# Editing a nanobody against an FkbM family methyltransferase

Our starting nanobody rests two loops, CDR2 and CDR3, on an FkbM family methyltransferase from Pseudomonadota, whose sequence here may be just one domain. All structures are computed, and each outcome comes from comparing predicted interfaces, with nothing measured in a lab.

Target: MWLTEALAATLRPGMVFADVGANLGYFTLLAADLVGSQGRVHAFEPNPPIAGRLRRSVQVNGFAERVSLHECGLSDV

Starting binder: QVQLVESGGGSVQAGGSLRLSCVASGDISSNWVYGWFRQAPGKEREGVAALLPRFDFTYYADSVKGRFTVSLDNAKNTVYLQMNSLKPEDTALYYCAAMRMRRLFNLGPEGFDYWGQGTQVTVSA

In silico complex, binder last:
């Protein structure tokens, strides 16, 4: 929980944040909530099935406008 | 440690173009994140563009999208900012910045560890 507390203490509305290796999106969604509608989260998840689930989670939580999901690095496999 | 040196600033009329360069030296790798920031008189330093070479990813502030392009020449360890269709509101001191990529990080100015000295861009009406 200390990482959750550290994020809550440092993220402000309007900030731009990156989550490299976003996985299922625990920190992506937390950051999206903290930066608010004027902020941005760039989430990087190279595994296509996991990225698909993350995209759904972003949508159902209402963060589609503030989260940009990137499936980097897997197109050559 | 990393050193960053900007160049390419100057004066130009509105609608003109400039290309900024940022030469990075020291202990750098593909896991570094580069950013361009700017600060106009009386305003806070703001993000302009970011580049994550590891992911071949670029990000731009809404105010510069379609006009500015960030790129990296790996052979020269040089980050460029091509600025087209310049407007008077683009007048600022422009900084190159770098940080080691982490799992979770702030792409705003507070997240970057290394900074250049800045190069002035002045756009006249």
């Amino acid at each position: 929980m200390w990482l959750t507390e550290a994020l809550a203490a440092t993220l402000r509305p309007g900030m731009v944040f990156a989550d490299v290796g976003a996985n299922l999106g625990y920190f992506t969604l937390l950051a999206a909530d903290l930066v608010g509608s004027q902020g941005r989260v760039h989430a990087f998840e190279p595994n296509p099935p996991i990225a698909g689930r993350l995209r759904r989670s972003v949508q159902v939580n209402g963060f589609a406008e503030r989260v940009s999901l990137h499936e980097c690095g897997l197109s050559d496999v | 440690q990393v050193q960053l040196v900007e160049s390419g600033g100057g004066s130009v009329q509105a609608g003109g173009s400039l290309r900024l360069s940022c030469v990075a030296s020291g202990d750098i790798s593909s896991n570094w994140v580069y950013g361009w920031f700017r600060q106009a008189p009386g305003k806070e330093r703001e993000g302009v563009a970011a580049l994550l070479p590891r992911f071949d990813f670029t990000y731009y502030a809404d105010s510069v999208k379609g006009r500015f392009t960030v790129s990296l020449d790996n052979a020269k360890n040089t980050v460029y900012l091509q600025m087209n269709s310049l407007k008077p509101e683009d007048t600022a001191l422009y900084y190159c910045a770098a940080m080691r990529m982490r799992r979770l990080f702030n792409l705003g100015p507070e997240g970057f560890d290394y900074w250049g000295q800045g190069t002035q861009v002045t756009v006249s009406a």

Numbering runs sequentially along each chain, with no antibody scheme.

In CDR3, binder Leu107, Phe105 and Arg103 form backbone hydrogen bonds with target strand residues Val16, Ala18 and Val20. Arg103 also makes a salt bridge with target Asp19, while binder Leu104 nestles among target Leu3, Phe17, Asp19 and Phe27. In CDR2, Leu52, Phe55, Phe57 and Tyr59 cover the surface around target His42 and Phe44.

Each round edits the parent, the best binder so far.

## Round 1

Problem: Phe55 lies against target Val20, Phe44 and Cys72, while Asn106 grazes target Met15, Val16 and Phe17. What do Phe55→Val and Asn106→Ala do?

Solution: The pair scores above the start and becomes the parent. Val55 meets target Phe44 and Gly73, and binder Glu110 gains target Met15, though Arg103 loses a hydrogen bond to target Val20. Smaller side chains may let the loops settle, but neither edit is tested alone.

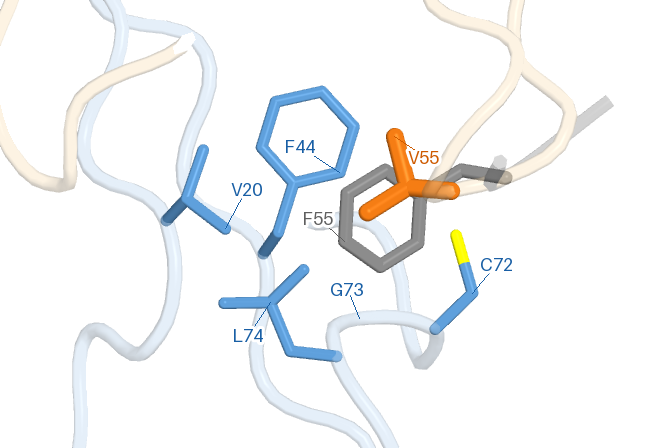
Phe55→Val near target Phe44 and Gly73, with the old side chain gray, the new one orange and target residues blue. The close-ups each come from a single predicted structure, whose polar contacts are dashed; a bond that most other predictions lack is treated as absent in the text.

## Round 2

Problem: Ser29 has no steady partner, and Tyr59 leans on target His42. How do Ser29→Phe and Tyr59→Trp fare?

Solution: They score below the parent. Phe29 finds no partner, Trp59 keeps target His42, and binder Pro53 and Arg54 gain target Val77 and Ser75. These contacts do not explain the drop.

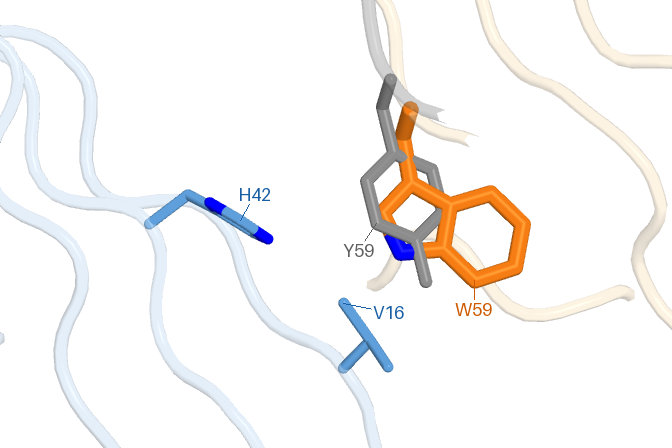
Tyr59→Trp beside target Val16 and His42.

## Round 3

Problem: Tyr59 contacts target His42, and Ala106 skims target Val16 and Phe17. What follows from Tyr59→Trp with Ala106→Asn?

Solution: The combination is predicted to be damaging. Trp59 only brushes target His42, and Glu110 loses target Met15. That link tracks with Ala106 so far, hinting that asparagine sits less comfortably, though tryptophan may share the cost.

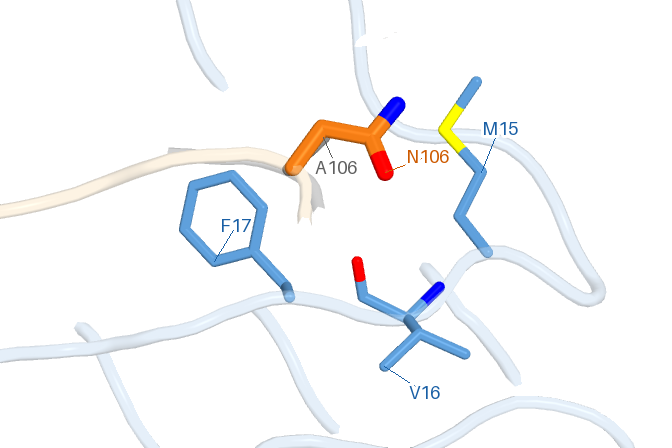
Ala106→Asn beside target Met15, Val16 and Phe17.

## Round 4

Problem: Arg54 rests on target Leu74, and Arg103 pairs its backbone with target Val20. What about Arg54→Thr and Arg103→Glu?

Solution: This variant scores below the parent. The backbone bond survives, but Glu103 puts negative charge near target Asp19, and Thr54 hardly reaches target Leu74. Repulsion and thinner packing could both contribute.

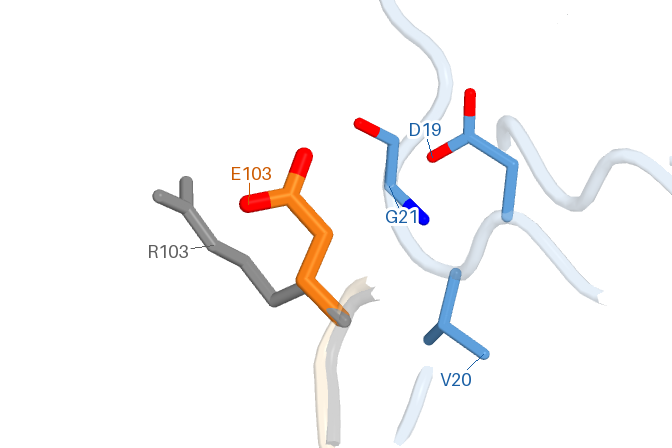
Arg103→Glu near target Asp19, Val20 and Gly21.

## Round 5

Problem: Leu104 sits among target Leu3, Phe17, Asp19 and Phe27, and Glu110 touches target Met15. Where do Leu104→Phe and Glu110→Lys lead?

Solution: The result scores far below the parent. Phe104 keeps the same neighbors, while Lys110 has no lasting contact. A rigid ring may fit the pocket poorly, or the charge reversal may unsettle the loop.

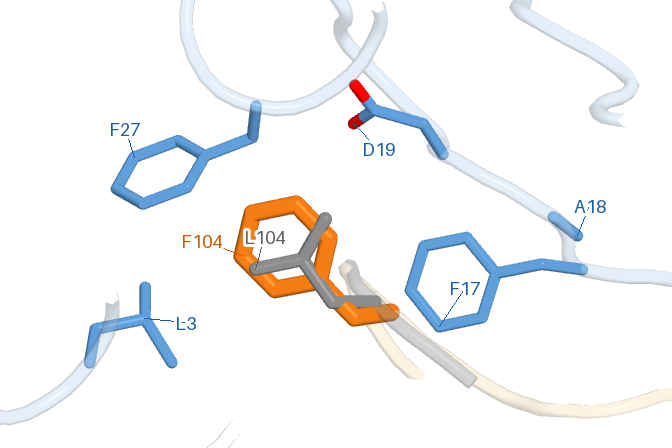
Leu104→Phe among target Leu3, Phe17, Asp19 and Phe27.

## Round 6

Problem: Leu52 presses on target Phe44, and Arg103 bonds to target Val20 through its backbone. What is the effect of Leu52→Trp and Arg103→Ala?

Solution: They are predicted to be severely damaging. The binder has no reliable placement, so new contacts cannot be read. Crowding by the large tryptophan is one possibility.

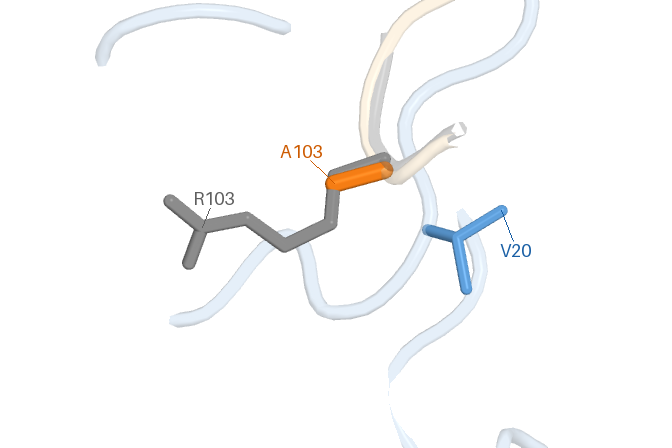
Arg103→Ala beside target Val20.

## Round 7

Problem: Arg54 touches target Leu74, while Phe57 covers target Phe44 and His70. How does the interface respond to Arg54→Thr and Phe57→Gln?

Solution: It scores far below the parent. Gln57 keeps both neighbors, but Thr54 has no steady partner and Val55 loses target Gly73. A polar amide is probably a poor substitute for a ring on this aromatic patch.

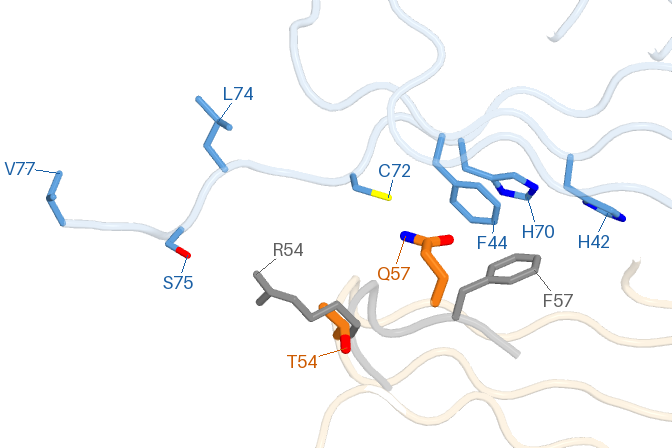
Phe57→Gln and Arg54→Thr with target Phe44, His70 and Leu74.

## Round 8

Problem: Leu52 and Arg54 contact target Phe44 and Leu74, respectively. What comes of Leu52→Phe and Arg54→Asn?

Solution: The pair is predicted to be damaging. Both contacts persist, and Asn54 even adds a backbone hydrogen bond to target Ser75, so the contacts leave this result unexplained.

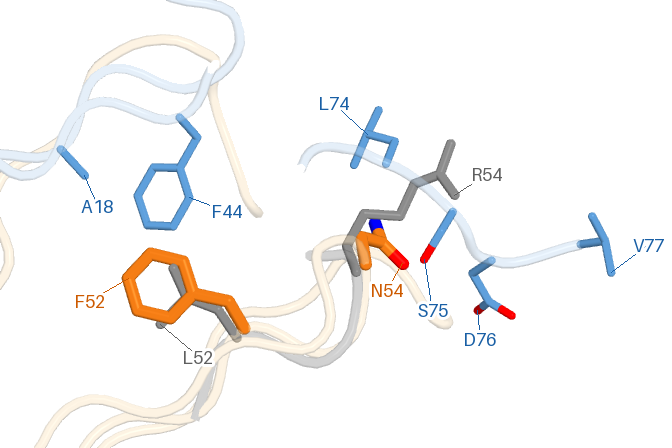
Leu52→Phe and Arg54→Asn near target Phe44, Leu74 and Ser75.

## Round 9

Problem: Arg102 grazes target Val20, and Ala106 grazes target Val16 and Phe17. Do Arg102→Ile and Ala106→Gly matter?

Solution: Together they score below the parent. The light contacts remain, but Glu110 loses target Met15. Glycine may loosen a stretch of backbone that pairs with the target strand.

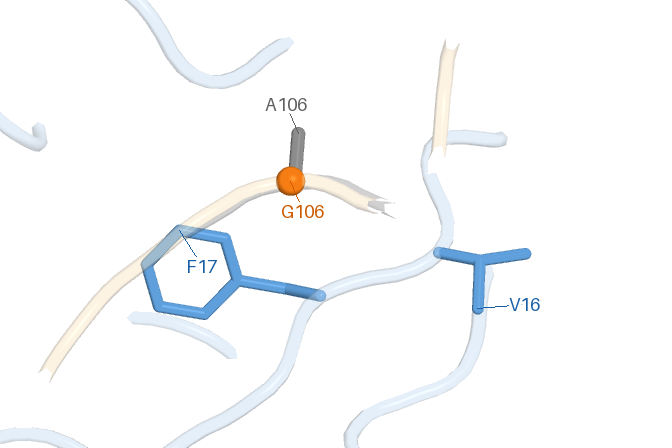
Ala106→Gly beside target Val16 and Phe17.

## Round 10

Problem: Tyr59 lies on target His42, while Arg102 only skims target Val20. What happens with Tyr59→Ser and Arg102→Val?

Solution: The prediction is heavily damaging. Ser59 leaves target His42 and just brushes target Val16, while Val55 and Met101 lose target Gly73 and Val20. Removing the ring may take away a support for both loops.

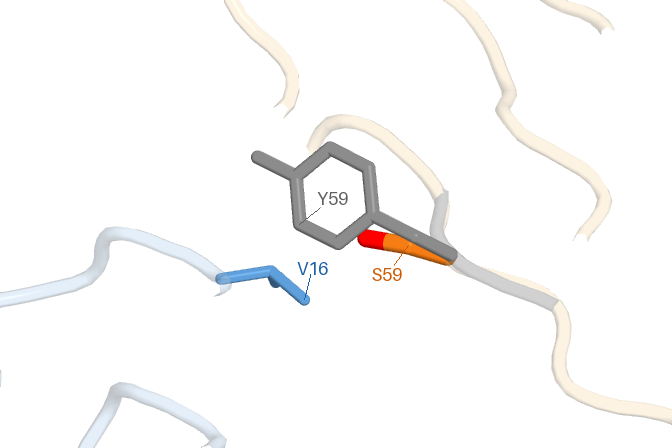
Tyr59→Ser near target Val16, with the old binder laid onto the new pose.

## Round 11

Problem: Val55 meets target Phe44 and Gly73, and Ala106 lightly touches target Val16 and Phe17. How do Val55→Ser and Ala106→Trp compare?

Solution: They score far below the parent, and the docking becomes uncertain. Serine gives up nonpolar surface, and tryptophan may be too bulky beside the strand.

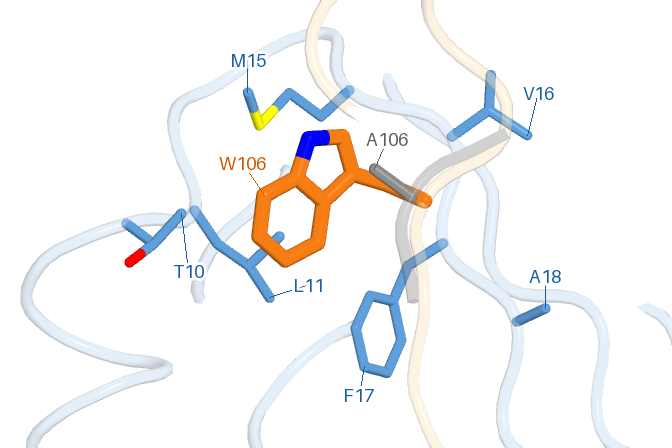
Ala106→Trp near target Met15, Val16 and Phe17.

## Round 12

Problem: Leu52 contacts target Phe44, and Glu110 contacts target Met15. What do Leu52→Tyr and Glu110→Ile bring?

Solution: They are predicted to be strongly damaging. Neither new residue holds a steady contact. Every aromatic tried at position 52 belongs to a losing pair, suggesting that leucine's shape suits the spot better.

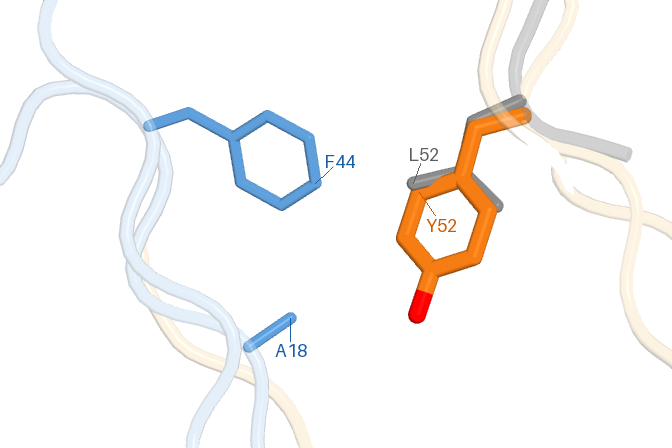
Leu52→Tyr near target Ala18 and Phe44.

## Round 13

Problem: Tyr59 rests on target His42, and Leu104 occupies the pocket by target Phe17 and Phe27. What about Tyr59→Lys with Leu104→Thr?

Solution: The variant scores far below the parent and has no trustworthy pose. Short, polar threonine probably underfills the largely oily pocket, while lysine lacks tyrosine's flat face.

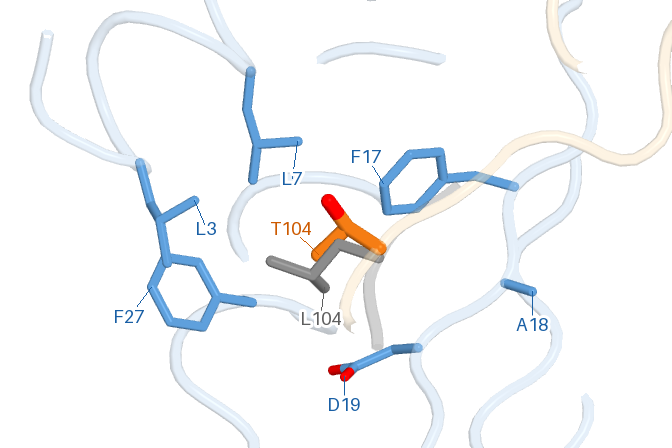
Leu104→Thr among target Leu3, Phe17 and Phe27, with the variant laid onto the parent's pose.

## Round 14

Problem: Phe105 lies on target Ala18 and Val20 and bonds to Ala18's backbone, while Ala106 skims target Val16 and Phe17. How do Phe105→Tyr and Ala106→Pro play out?

Solution: They are predicted to be severely damaging, leaving the binder's position unresolved. Proline may distort the strand pairing, and tyrosine brings a hydroxyl to a nonpolar surface.

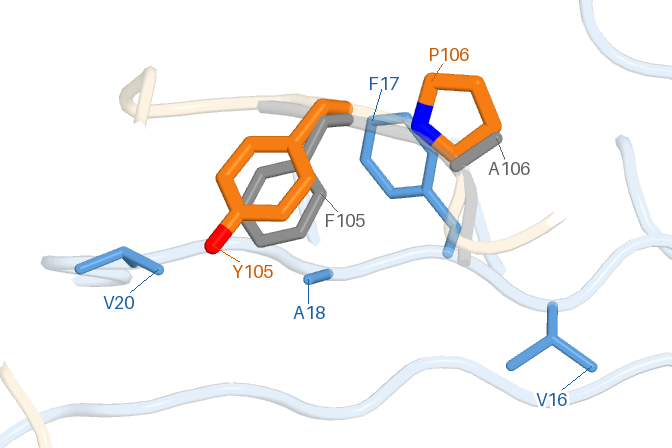
Phe105→Tyr and Ala106→Pro along target Val16, Phe17, Ala18 and Val20.

## Round 15

Problem: Arg54 leans on target Leu74, and Arg103 shares a backbone bond with target Val20. What results from Arg54→Ala and Arg103→Gly?

Solution: This pair scores below the parent. Gly103 keeps the bond, which needs no side chain, but Ala54 merely brushes target Leu74. Lost packing or lost positive charge near target Asp19 may be responsible.

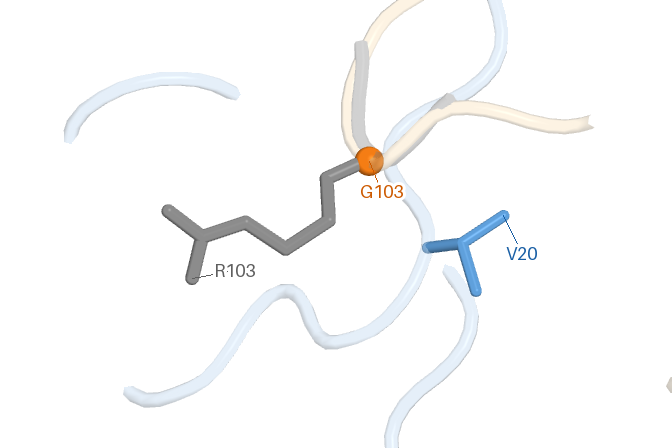
Arg103→Gly beside target Val20.

## Round 16

Problem: Neither Ser29 nor Gly111 steadily touches the target. What do Ser29→Phe and Gly111→Ser do?

Solution: They are predicted to be advantageous, and both enter the new parent. Neither gains a steady contact, so the effect is probably indirect, perhaps through loop shape. Arg54 adds a backbone bond to target Ser75, while Phe105 and Glu110 lose target Val20 and Met15. Phe29 and that bond also appear in round 2, so neither guarantees a gain.

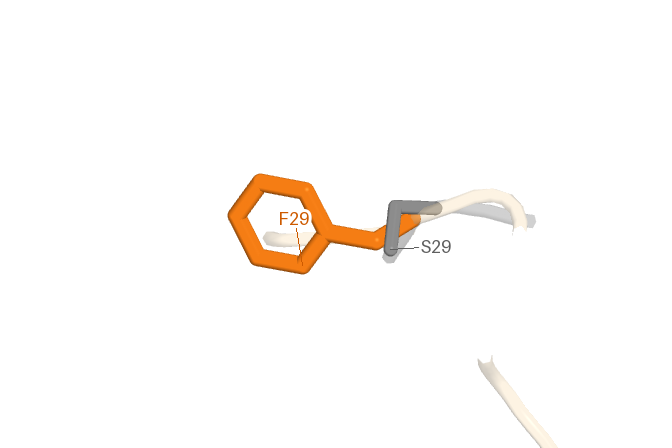
Ser29→Phe, with no target residue close enough to draw.

## Round 17

Problem: Ser30 grazes target Val77, and Met101 rests on target Val20. How do Ser30→Ile and Met101→Tyr fare?

Solution: They score far below the parent. Both contacts persist, and Arg103 gains packing against target Val20. Tyrosine may fit less well than flexible methionine, but the contacts give no clear cause.

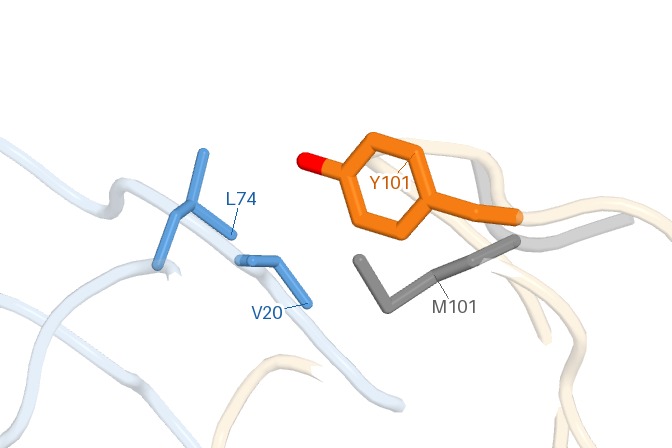
Met101→Tyr near target Val20 and Leu74.

## What this target wants

The best design comes from round 16 and carries Ser29→Phe, Phe55→Val, Asn106→Ala and Gly111→Ser. It scores far above the start, and its predicted interface is moderately confident.

Final binder: QVQLVESGGGSVQAGGSLRLSCVASGDIFSNWVYGWFRQAPGKEREGVAALLPRVDFTYYADSVKGRFTVSLDNAKNTVYLQMNSLKPEDTALYYCAAMRMRRLFALGPESFDYWGQGTQVTVSA

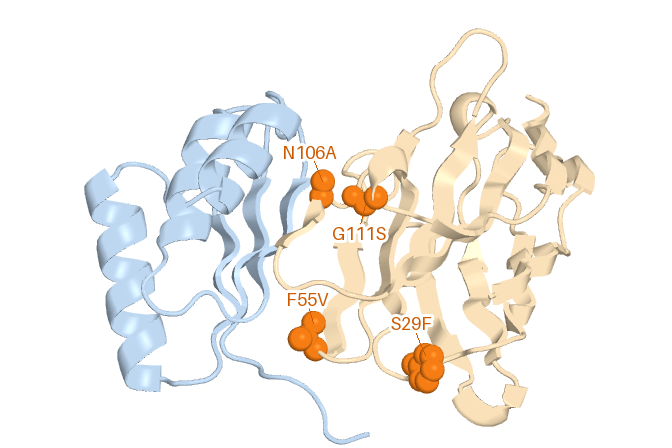
The final complex, with the target pale blue, the binder pale orange and side chains that differ from the start as orange spheres.

Because edits come in pairs, preferences at single positions are inferences. The predictions favor a CDR3 whose Arg103, Phe105 and Leu107 pair with the target backbone at Val20, Ala18 and Val16. They favor leucine at 104 for the pocket by target Phe17 and Phe27, methionine at 101 against target Val20, and a small alanine at 106.

In CDR2, they favor the aliphatic Leu52 and Val55 on target Phe44, the aromatic Phe57 and Tyr59 across the patch formed by target Val16, His42, Phe44 and His70, and the long Arg54 against target Leu74.

The changes they disfavor are aromatics at 52 or 104, small polar residues at 55 or 104, loss of the ring at 57 or 59, negative charge near target Asp19, and glycine, proline or bulk at 106.